Researcher: The target is an Actinomycetes protein annotated as polyketide cyclase / dehydrase and lipid transport, possibly just one domain of it.

Target sequence: MGVTSIQVADEVFVAAAPPSAAAVIGDPANWRKWWPDLRLAVTEDRGEQGVRWRVEGPVSGTMEIWNEAVLDGFVLHYFLHAEPTGPLPEDARARADVLAEVNKQRRVTGKDVSFEVKRLLEDGRVIGGPAAGHEAAAPGRDASAAGTR

Starting minibinder: GVMKLFAKNPELFKLLDEFQSAQADFKEKVGDISDEEFAQRLKEIFDLAEQMIEIARKKMPEEDAAEVVEFVLQDLYDVISYLFYRQ

Modelled complex:
């Protein structure tokens, strides 16, 4: 793929077991909430490793979430490579300003989605503590009542 | 990439986790907090960023530190951009 006018690449650490990611990232109901302005067609579903889409709407191109296992969680990599689909100003400065604003908006939206995934998957985690989803069903944790203070 | 540099230094990675967690929580609550709490949360994010930058500059080769600093500054810019769009 050549250079596109809209390019986003970003990373967020998610302190949750990587297998937990697929149910959230792979759910089309979530995509409709996250990107209500886009039409998405899955081009590759990698399960817990992420999803690639073709996108159409105010921008047209490719979008991807790629999860890289790191420590006891994963780094969510977000990518968008796209072109605006509507008319752009002929004036070079005005055109550059519009493209910069679209890029900023798409980058902010992408980070918002990444943080939502982080919040959903880390539910109940103490910051600095173990990643979520590794301790599920540990029956004696707080309920090992004999030693509980 | 740059996440490998964070992963090599446990202190730095702990700060990254705190930094991104604080950003996520701030974004979740920004519509429902006082001006005083807004300012306090913004200060916390800047303080975490400053700590990461200091560690990178002191404990990494110049090339690696520059990558870490660039990432941290981009994250800060993203937070500021989000707050601007909310207006």
């Amino acid at each position: 793929m050549g250079v596109t006018s809209i390019q986003v690449a970003d990373e967020v650490f998610v302190a949750a077991a990587p297998p937990s990611a697929a149910a959230v990232i792979g759910d089309p109901a979530n995509w409709r909430k996250w990107w209500p302005d886009l039409r998405l067609a899955v081009t590759e579903d990698r399960g817990e490793q992420g999803v690639r889409w073709r996108v159409e709407g105010p921008v047209s191109g490719t979008m991807e979430i790629w999860n890289e296992a790191v420590l006891d969680g994963f780094v969510l990599h977000y990518f968008l490579h796209a072109e605006p689909t509507g008319p752009l100003p002929e004036d070079a400065r005005a055109r550059a300003d519009v493209l910069a604003e679209v890029n900023k908006q798409r980058r902010v939206t992408g980070k918002d989605v990444s943080f939502e995934v982080k919040r959903l998957l880390e539910d109940g985690r103490v910051i600095g503590g173990p990643a979520a989803g590794h301790e599920a069903a540990a029956p004696g944790r707080d309920a090992s009542a004999a030693g509980t203070r | 990439g740059v996440m490998k540099l964070f992963a090599k230094n446990p202190e730095l990675f702990k700060l990254l986790d705190e930094f991104q967690s604080a950003q996520a929580d701030f974004k979740e609550k920004v519509g429902d907090i006082s001006d005083e709490e807004f300012a306090q949360r913004l200060k916390e994010i800047f303080d975490l960023a400053e700590q990461m930058i200091e560690i990178a500059r002191k404990k990494m080769p110049e090339e690696d530190a520059a990558e870490v600093v660039e990432f941290v500054l981009q994250d800060l810019y993203d937070v500021i951009s989000y707050l601007f769009y909310r207006q």

Modeller: All structures and outcomes here are computed predictions, and none has been confirmed by experiment.

Researcher: Rate F71N as positive, negative or null for affinity.

Modeller: Negative, by the prediction. Phe71, on the binder's fourth helix, rests against the target's Glu11, a strand residue. Asparagine makes a hydrogen bond to that glutamate instead. The new bond probably fails to repay the loss of the ring's broad nonpolar surface, so Phe71 stays.

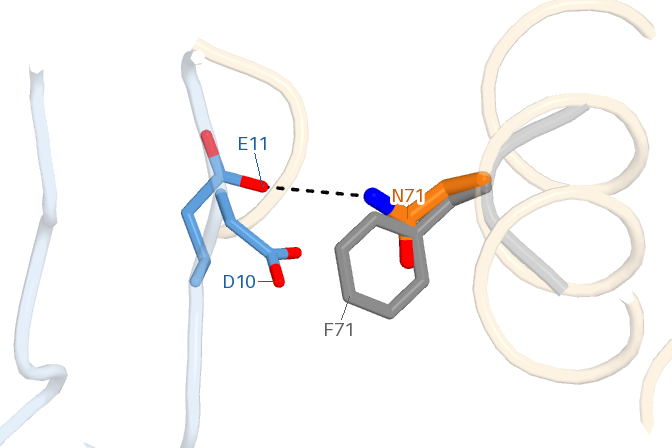
F71N near the target's Asp10 and Glu11, with the old side chain gray, the new one orange and target residues blue. In every panel, a dashed line is a polar contact in that particular model; the text goes by what most predictions agree on, which may be fewer bonds.

Researcher: I need a binder at least as good as the parent sequence, our best so far. Does Q74I clear that bar?

Modeller: No, it is predicted to fall short. Gln74, also on the fourth helix, lies along Arg107 of a target helix, whereas isoleucine hardly reaches it. A shorter, branched side chain seems less able to follow the long arginine.

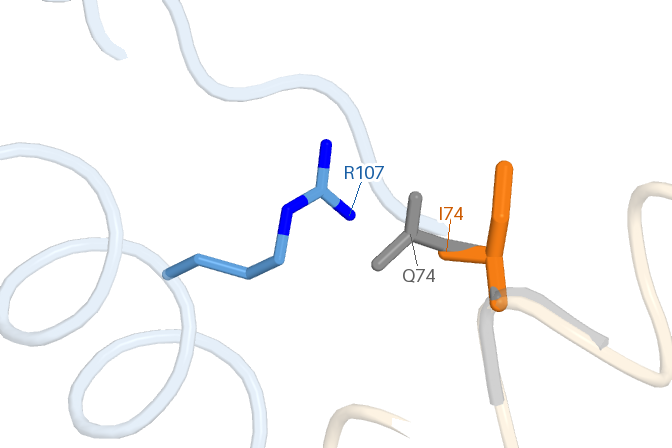
Q74I beside the target's Arg107.

Researcher: Is the binder worse after Q20Y?

Modeller: Yes, it is expected to bind far worse. Gln20, on the binder's second helix, hydrogen bonds to the backbone of the target's Glu11 and Phe13 and sits against Val12. Its amide can both donate and accept hydrogen bonds, which suits an exposed strand edge. The tyrosine mutant has no reliably predicted placement, so I can only infer that losing the amide disrupts the fit.

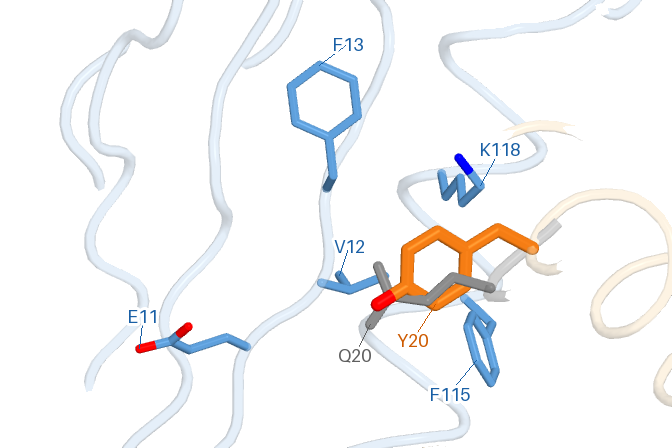
Q20Y with the target's Glu11, Val12, Phe13, Phe115 and Lys118.

Researcher: Should I prioritize Y85R when choosing which binders to make?

Modeller: No, predicted binding falls. Tyr85, at the end of the fourth helix, hydrogen bonds to the target's Glu101 and leans on Lys104 and Gln105. Arginine finds no lasting partner in this mutant. The binder's Tyr82 picks up contact with the target's Asp112, but that apparently does not replace what the tyrosine provides.

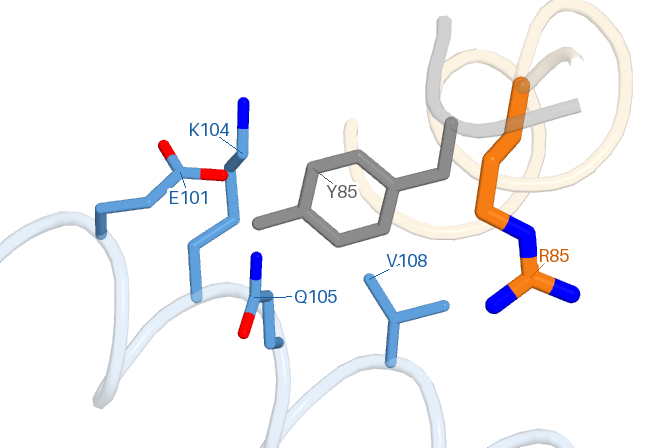
Y85R with the target's Glu101, Lys104, Gln105 and Val108.

Researcher: What's the verdict on Q23Y?

Modeller: Unfavourable, with weaker modelled binding. Gln23, on the second helix, touches the target's Phe115, and so does tyrosine. The binder's Tyr82 again gains contact with the target's Asp112. Pairing aromatic rings sounds attractive, and the contacts do not explain the decline.

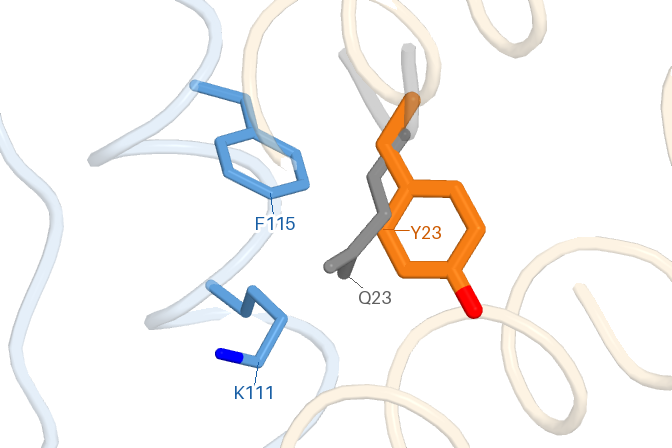
Q23Y near the target's Lys111 and Phe115.

Researcher: How would you rate D17E for affinity: positive, negative or null?

Modeller: Strongly negative, most likely. Asp17, on the second helix, forms salt bridges with the target's Lys118 and Arg125, despite the like charge of Glu122 nearby. Glutamate keeps the contact with the target's Phe13 but loses those bridges, and the binder's Lys27 slips off the target's Phe115. The charge is identical, so the extra methylene presumably carries the carboxylate out of position.

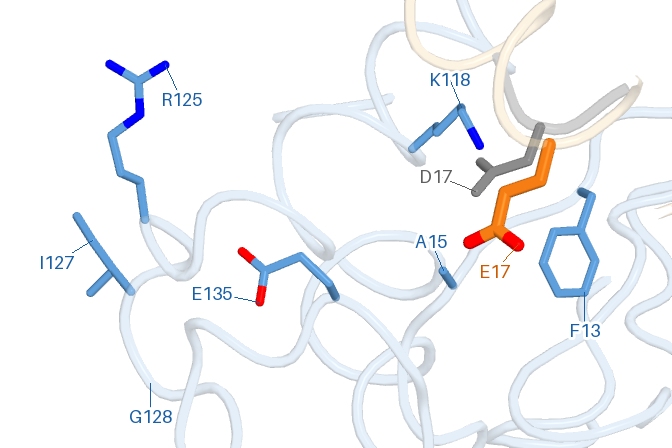
D17E amid target residues including Phe13, Lys118, Arg125 and Ile127.

Researcher: Does Q20R at least match the parent sequence?

Modeller: No, it falls far short in the prediction, and where this mutant sits on the target is uncertain. Arginine is longer than glutamine, and its side chain donates hydrogen bonds without accepting them. It probably cannot reproduce the pairing with the target's backbone at Glu11 and Phe13.

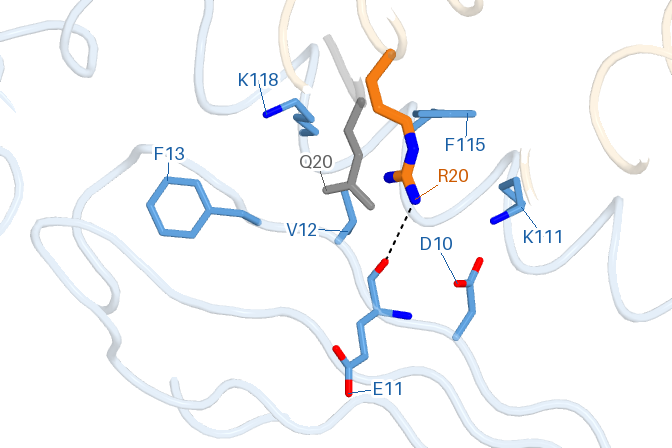
Q20R with the target's Asp10 through Phe13, Lys111, Phe115 and Lys118.

Researcher: Is the binder worse after A7K?

Modeller: No, it is predicted to bind better. Ala7, on the binder's first helix, only grazes Val70 in a target loop. Lysine lies against that valine and reaches the target's Glu68 to form a salt bridge. Its hydrocarbon stem and charged tip seem well matched to a nonpolar residue with an acid close by. A7K joins the parent sequence.

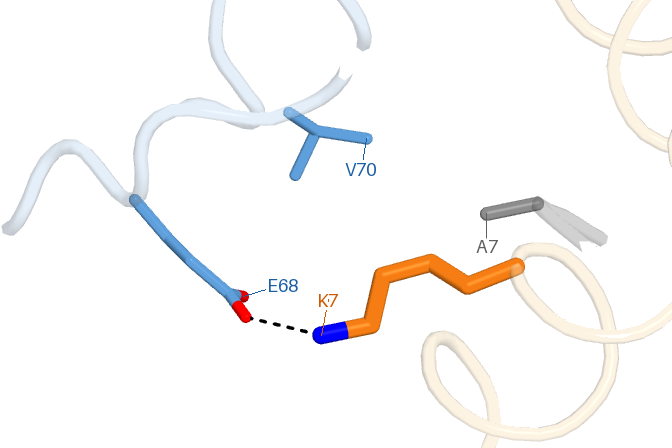
A7K with the target's Glu68 and Val70.

Researcher: Should S21W be a priority?

Modeller: There is no particular reason, as computed binding is about unchanged. Ser21, on the second helix, touches Ile127 in a target loop. Tryptophan keeps that contact and spreads onto the target's Lys118 and Glu122. Covering these charged residues may cost as much in lost hydration as the extra contact earns. The parent sequence keeps serine.

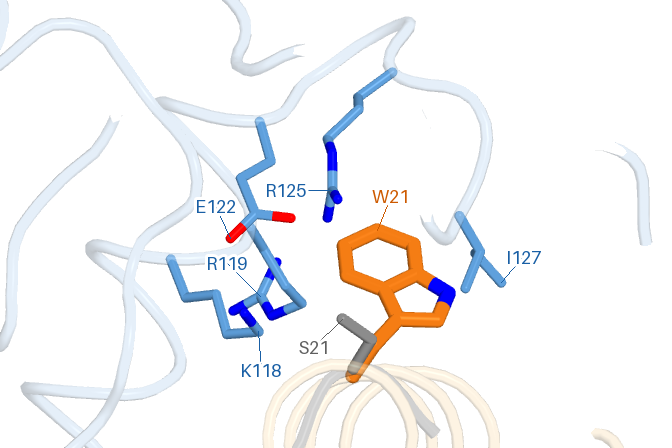
S21W with the target's Lys118, Arg119, Glu122, Arg125 and Ile127.

Researcher: And the verdict on Q74E?

Modeller: Unfavourable: predicted binding weakens. Glutamate stays against the target's Arg107 and adds a salt bridge to it, so the contacts alone do not account for this. One possibility is crowding of negative charge, since the binder's Asp75 and Asp78 are close and Asp78 already pairs with that arginine. Together with Q74I, this suggests the site prefers a long, polar but neutral side chain.

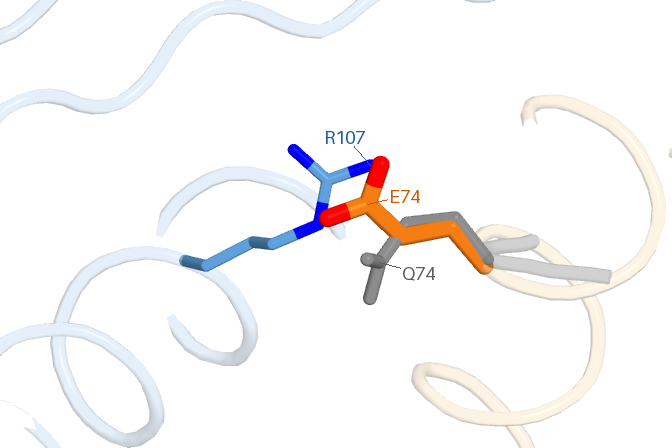
Q74E beside the target's Arg107.

Researcher: Is Q20H positive, negative or null for affinity?

Modeller: Very negative, according to the prediction. Histidine keeps the hydrogen bond to the backbone of the target's Phe13 and the contact with Val12, and it also touches Phe115 and Lys118. But the bond to the Glu11 backbone is gone. Satisfying only part of the strand edge appears to be insufficient.

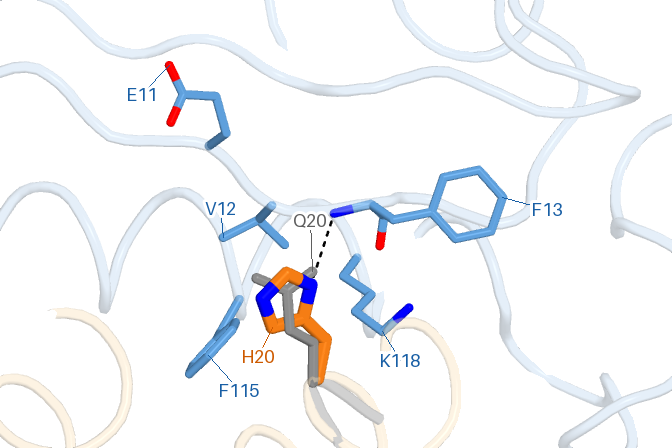
Q20H with the target's Glu11, Val12, Phe13, Phe115 and Lys118.

Researcher: I still need something as good as the parent sequence. Does F13M qualify?

Modeller: Yes, it roughly matches it in predicted binding. The binder's Phe13, on the second helix, nestles against a hydrophobic patch made of the target's own Phe13, Val70 and Leu71. Methionine meets the same residues, which suggests that the patch needs nonpolar bulk more than an aromatic ring. With nothing gained, phenylalanine stays.

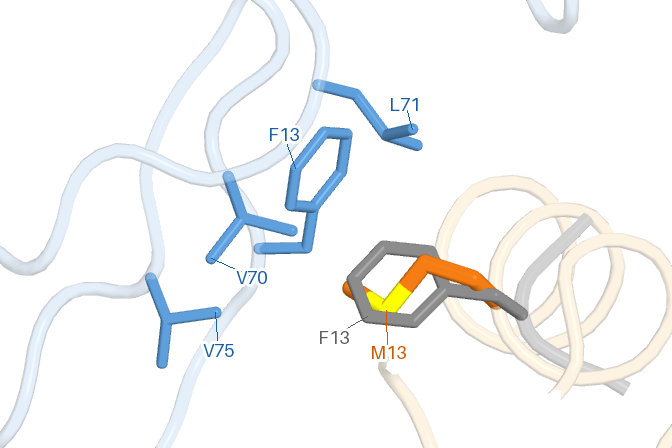
F13M with the target's Phe13, Val70, Leu71 and Val75.

Researcher: Does K7R make it a worse binder than the parent sequence?

Modeller: No, it is expected to bind about the same. Arginine preserves the salt bridge to the target's Glu68 and the contact with Val70. Either long, positive side chain seems to serve here, and the parent sequence retains lysine.

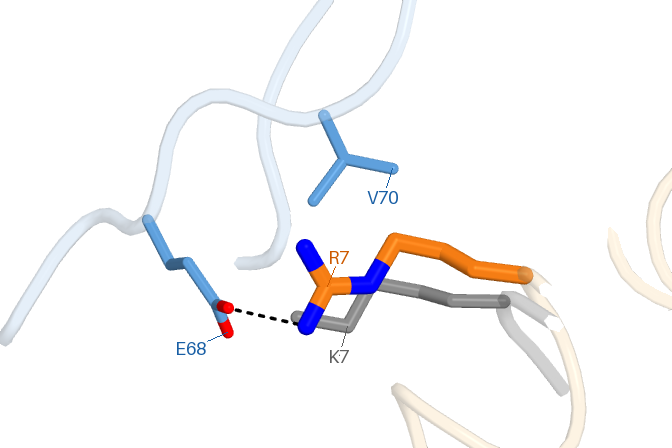
K7R with the target's Glu68 and Val70.

Researcher: Should I prioritize K27R?

Modeller: Yes, predicted binding rises. In the parent sequence, Lys27 on the second helix forms salt bridges with the target's Asp112 and Glu116. Arginine keeps the Asp112 bridge, gives up Glu116, and settles against Lys111 and Phe115. Its flat guanidinium group may suit this spot by offering both charge and a surface for packing.

On the fourth helix, Tyr77 also gains a hydrogen bond to the target's Lys104, and Tyr85 draws against Glu101, so some of the benefit may be indirect. K27R is carried forward alongside A7K.

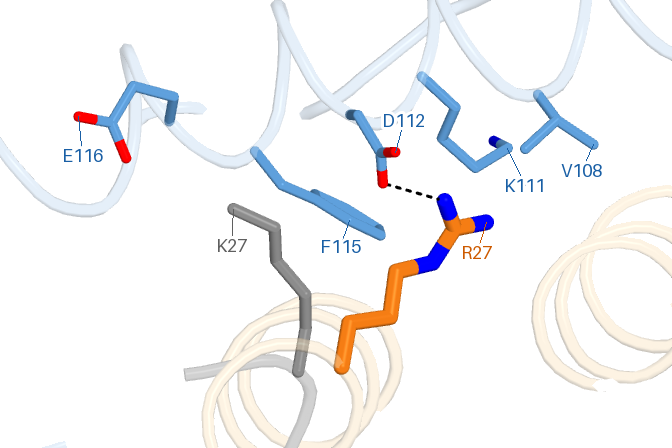
K27R with the target's Val108, Lys111, Asp112, Phe115 and Glu116.

Researcher: What's the verdict on Y85R in this updated parent sequence?

Modeller: Neutral, with modelled binding about unchanged. The tyrosine's hydrogen bond to the target's Glu101 goes, as does its packing against Glu101, Lys104, Gln105 and Val108. This time, though, arginine finds a salt bridge with the target's Asp112.

Other contacts shift too. The binder's Gln20 and Ala24 gain contact with the target's Phe115 and Lys118, respectively. The binder's Asp17 loses its bridge to Lys118 but escapes Glu122, and Arg27 leaves Lys111. These trades may cancel, whereas the earlier Y85R mutant has no partner for its arginine. A mutation's effect can depend on the surrounding sequence. Tyr85 stays.

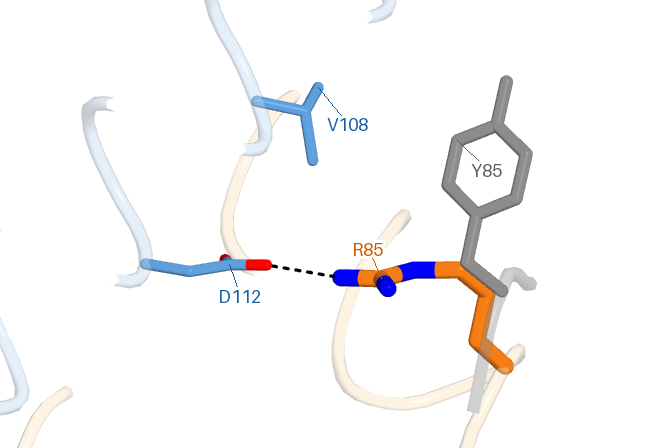
Y85R near the target's Val108 and Asp112, with the old binder laid onto the new pose.

Researcher: Rate Q20F as positive, negative or null for affinity.

Modeller: Strongly negative, most likely. Phenylalanine touches the target's Val12, Phe13, Phe115 and Lys118, but its ring cannot make the hydrogen bonds to the backbone. The binder's Tyr77 also loses its hydrogen bond to the target's Lys104. As with the other mutations at position 20, a larger side chain seems to be no substitute for the glutamine amide.

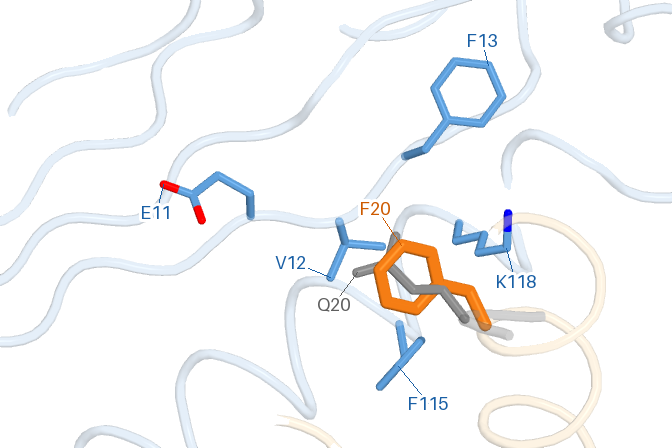
Q20F with the target's Glu11, Val12, Phe13, Phe115 and Lys118.

Researcher: Which design comes out best overall?

Modeller: The A7K/K27R mutant. It is predicted to bind far better than the starting design, and its interface is modelled with confidence.

Final sequence: GVMKLFKKNPELFKLLDEFQSAQADFREKVGDISDEEFAQRLKEIFDLAEQMIEIARKKMPEEDAAEVVEFVLQDLYDVISYLFYRQ

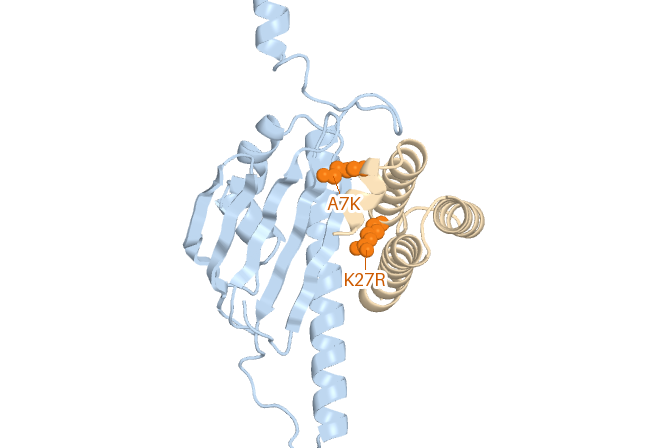
The whole final complex, with the target pale blue, the binder pale orange and the side chains changed by A7K/K27R as orange spheres.

Researcher: So what does this target want from a binder?

Modeller: Above all, the predictions favour precisely placed polar groups on the binder's second helix: glutamine at 20 for the target's backbone at Glu11 and Phe13, and aspartate at 17 for Lys118 and Arg125. They also favour lysine or arginine at 7, reaching the target's Glu68 and Val70, and arginine at 27, meeting Asp112 and Phe115. Position 13 accepts phenylalanine or methionine against the hydrophobic patch, and position 21 tolerates tryptophan without benefit.

On the fourth helix, they favour phenylalanine at 71 and glutamine at 74. Tyrosine is the safer choice at 85, since arginine at best draws level. The binder's Asp75 and Asp78 pair with the target's Lys111, and Asp78 also with Arg107, though no mutant tests their importance.

The predictions argue against replacing Gln20, lengthening Asp17, or putting tyrosine at 23, asparagine at 71, or isoleucine or glutamate at 74. An added contact or salt bridge is not enough by itself, especially when it displaces a well-placed hydrogen bond.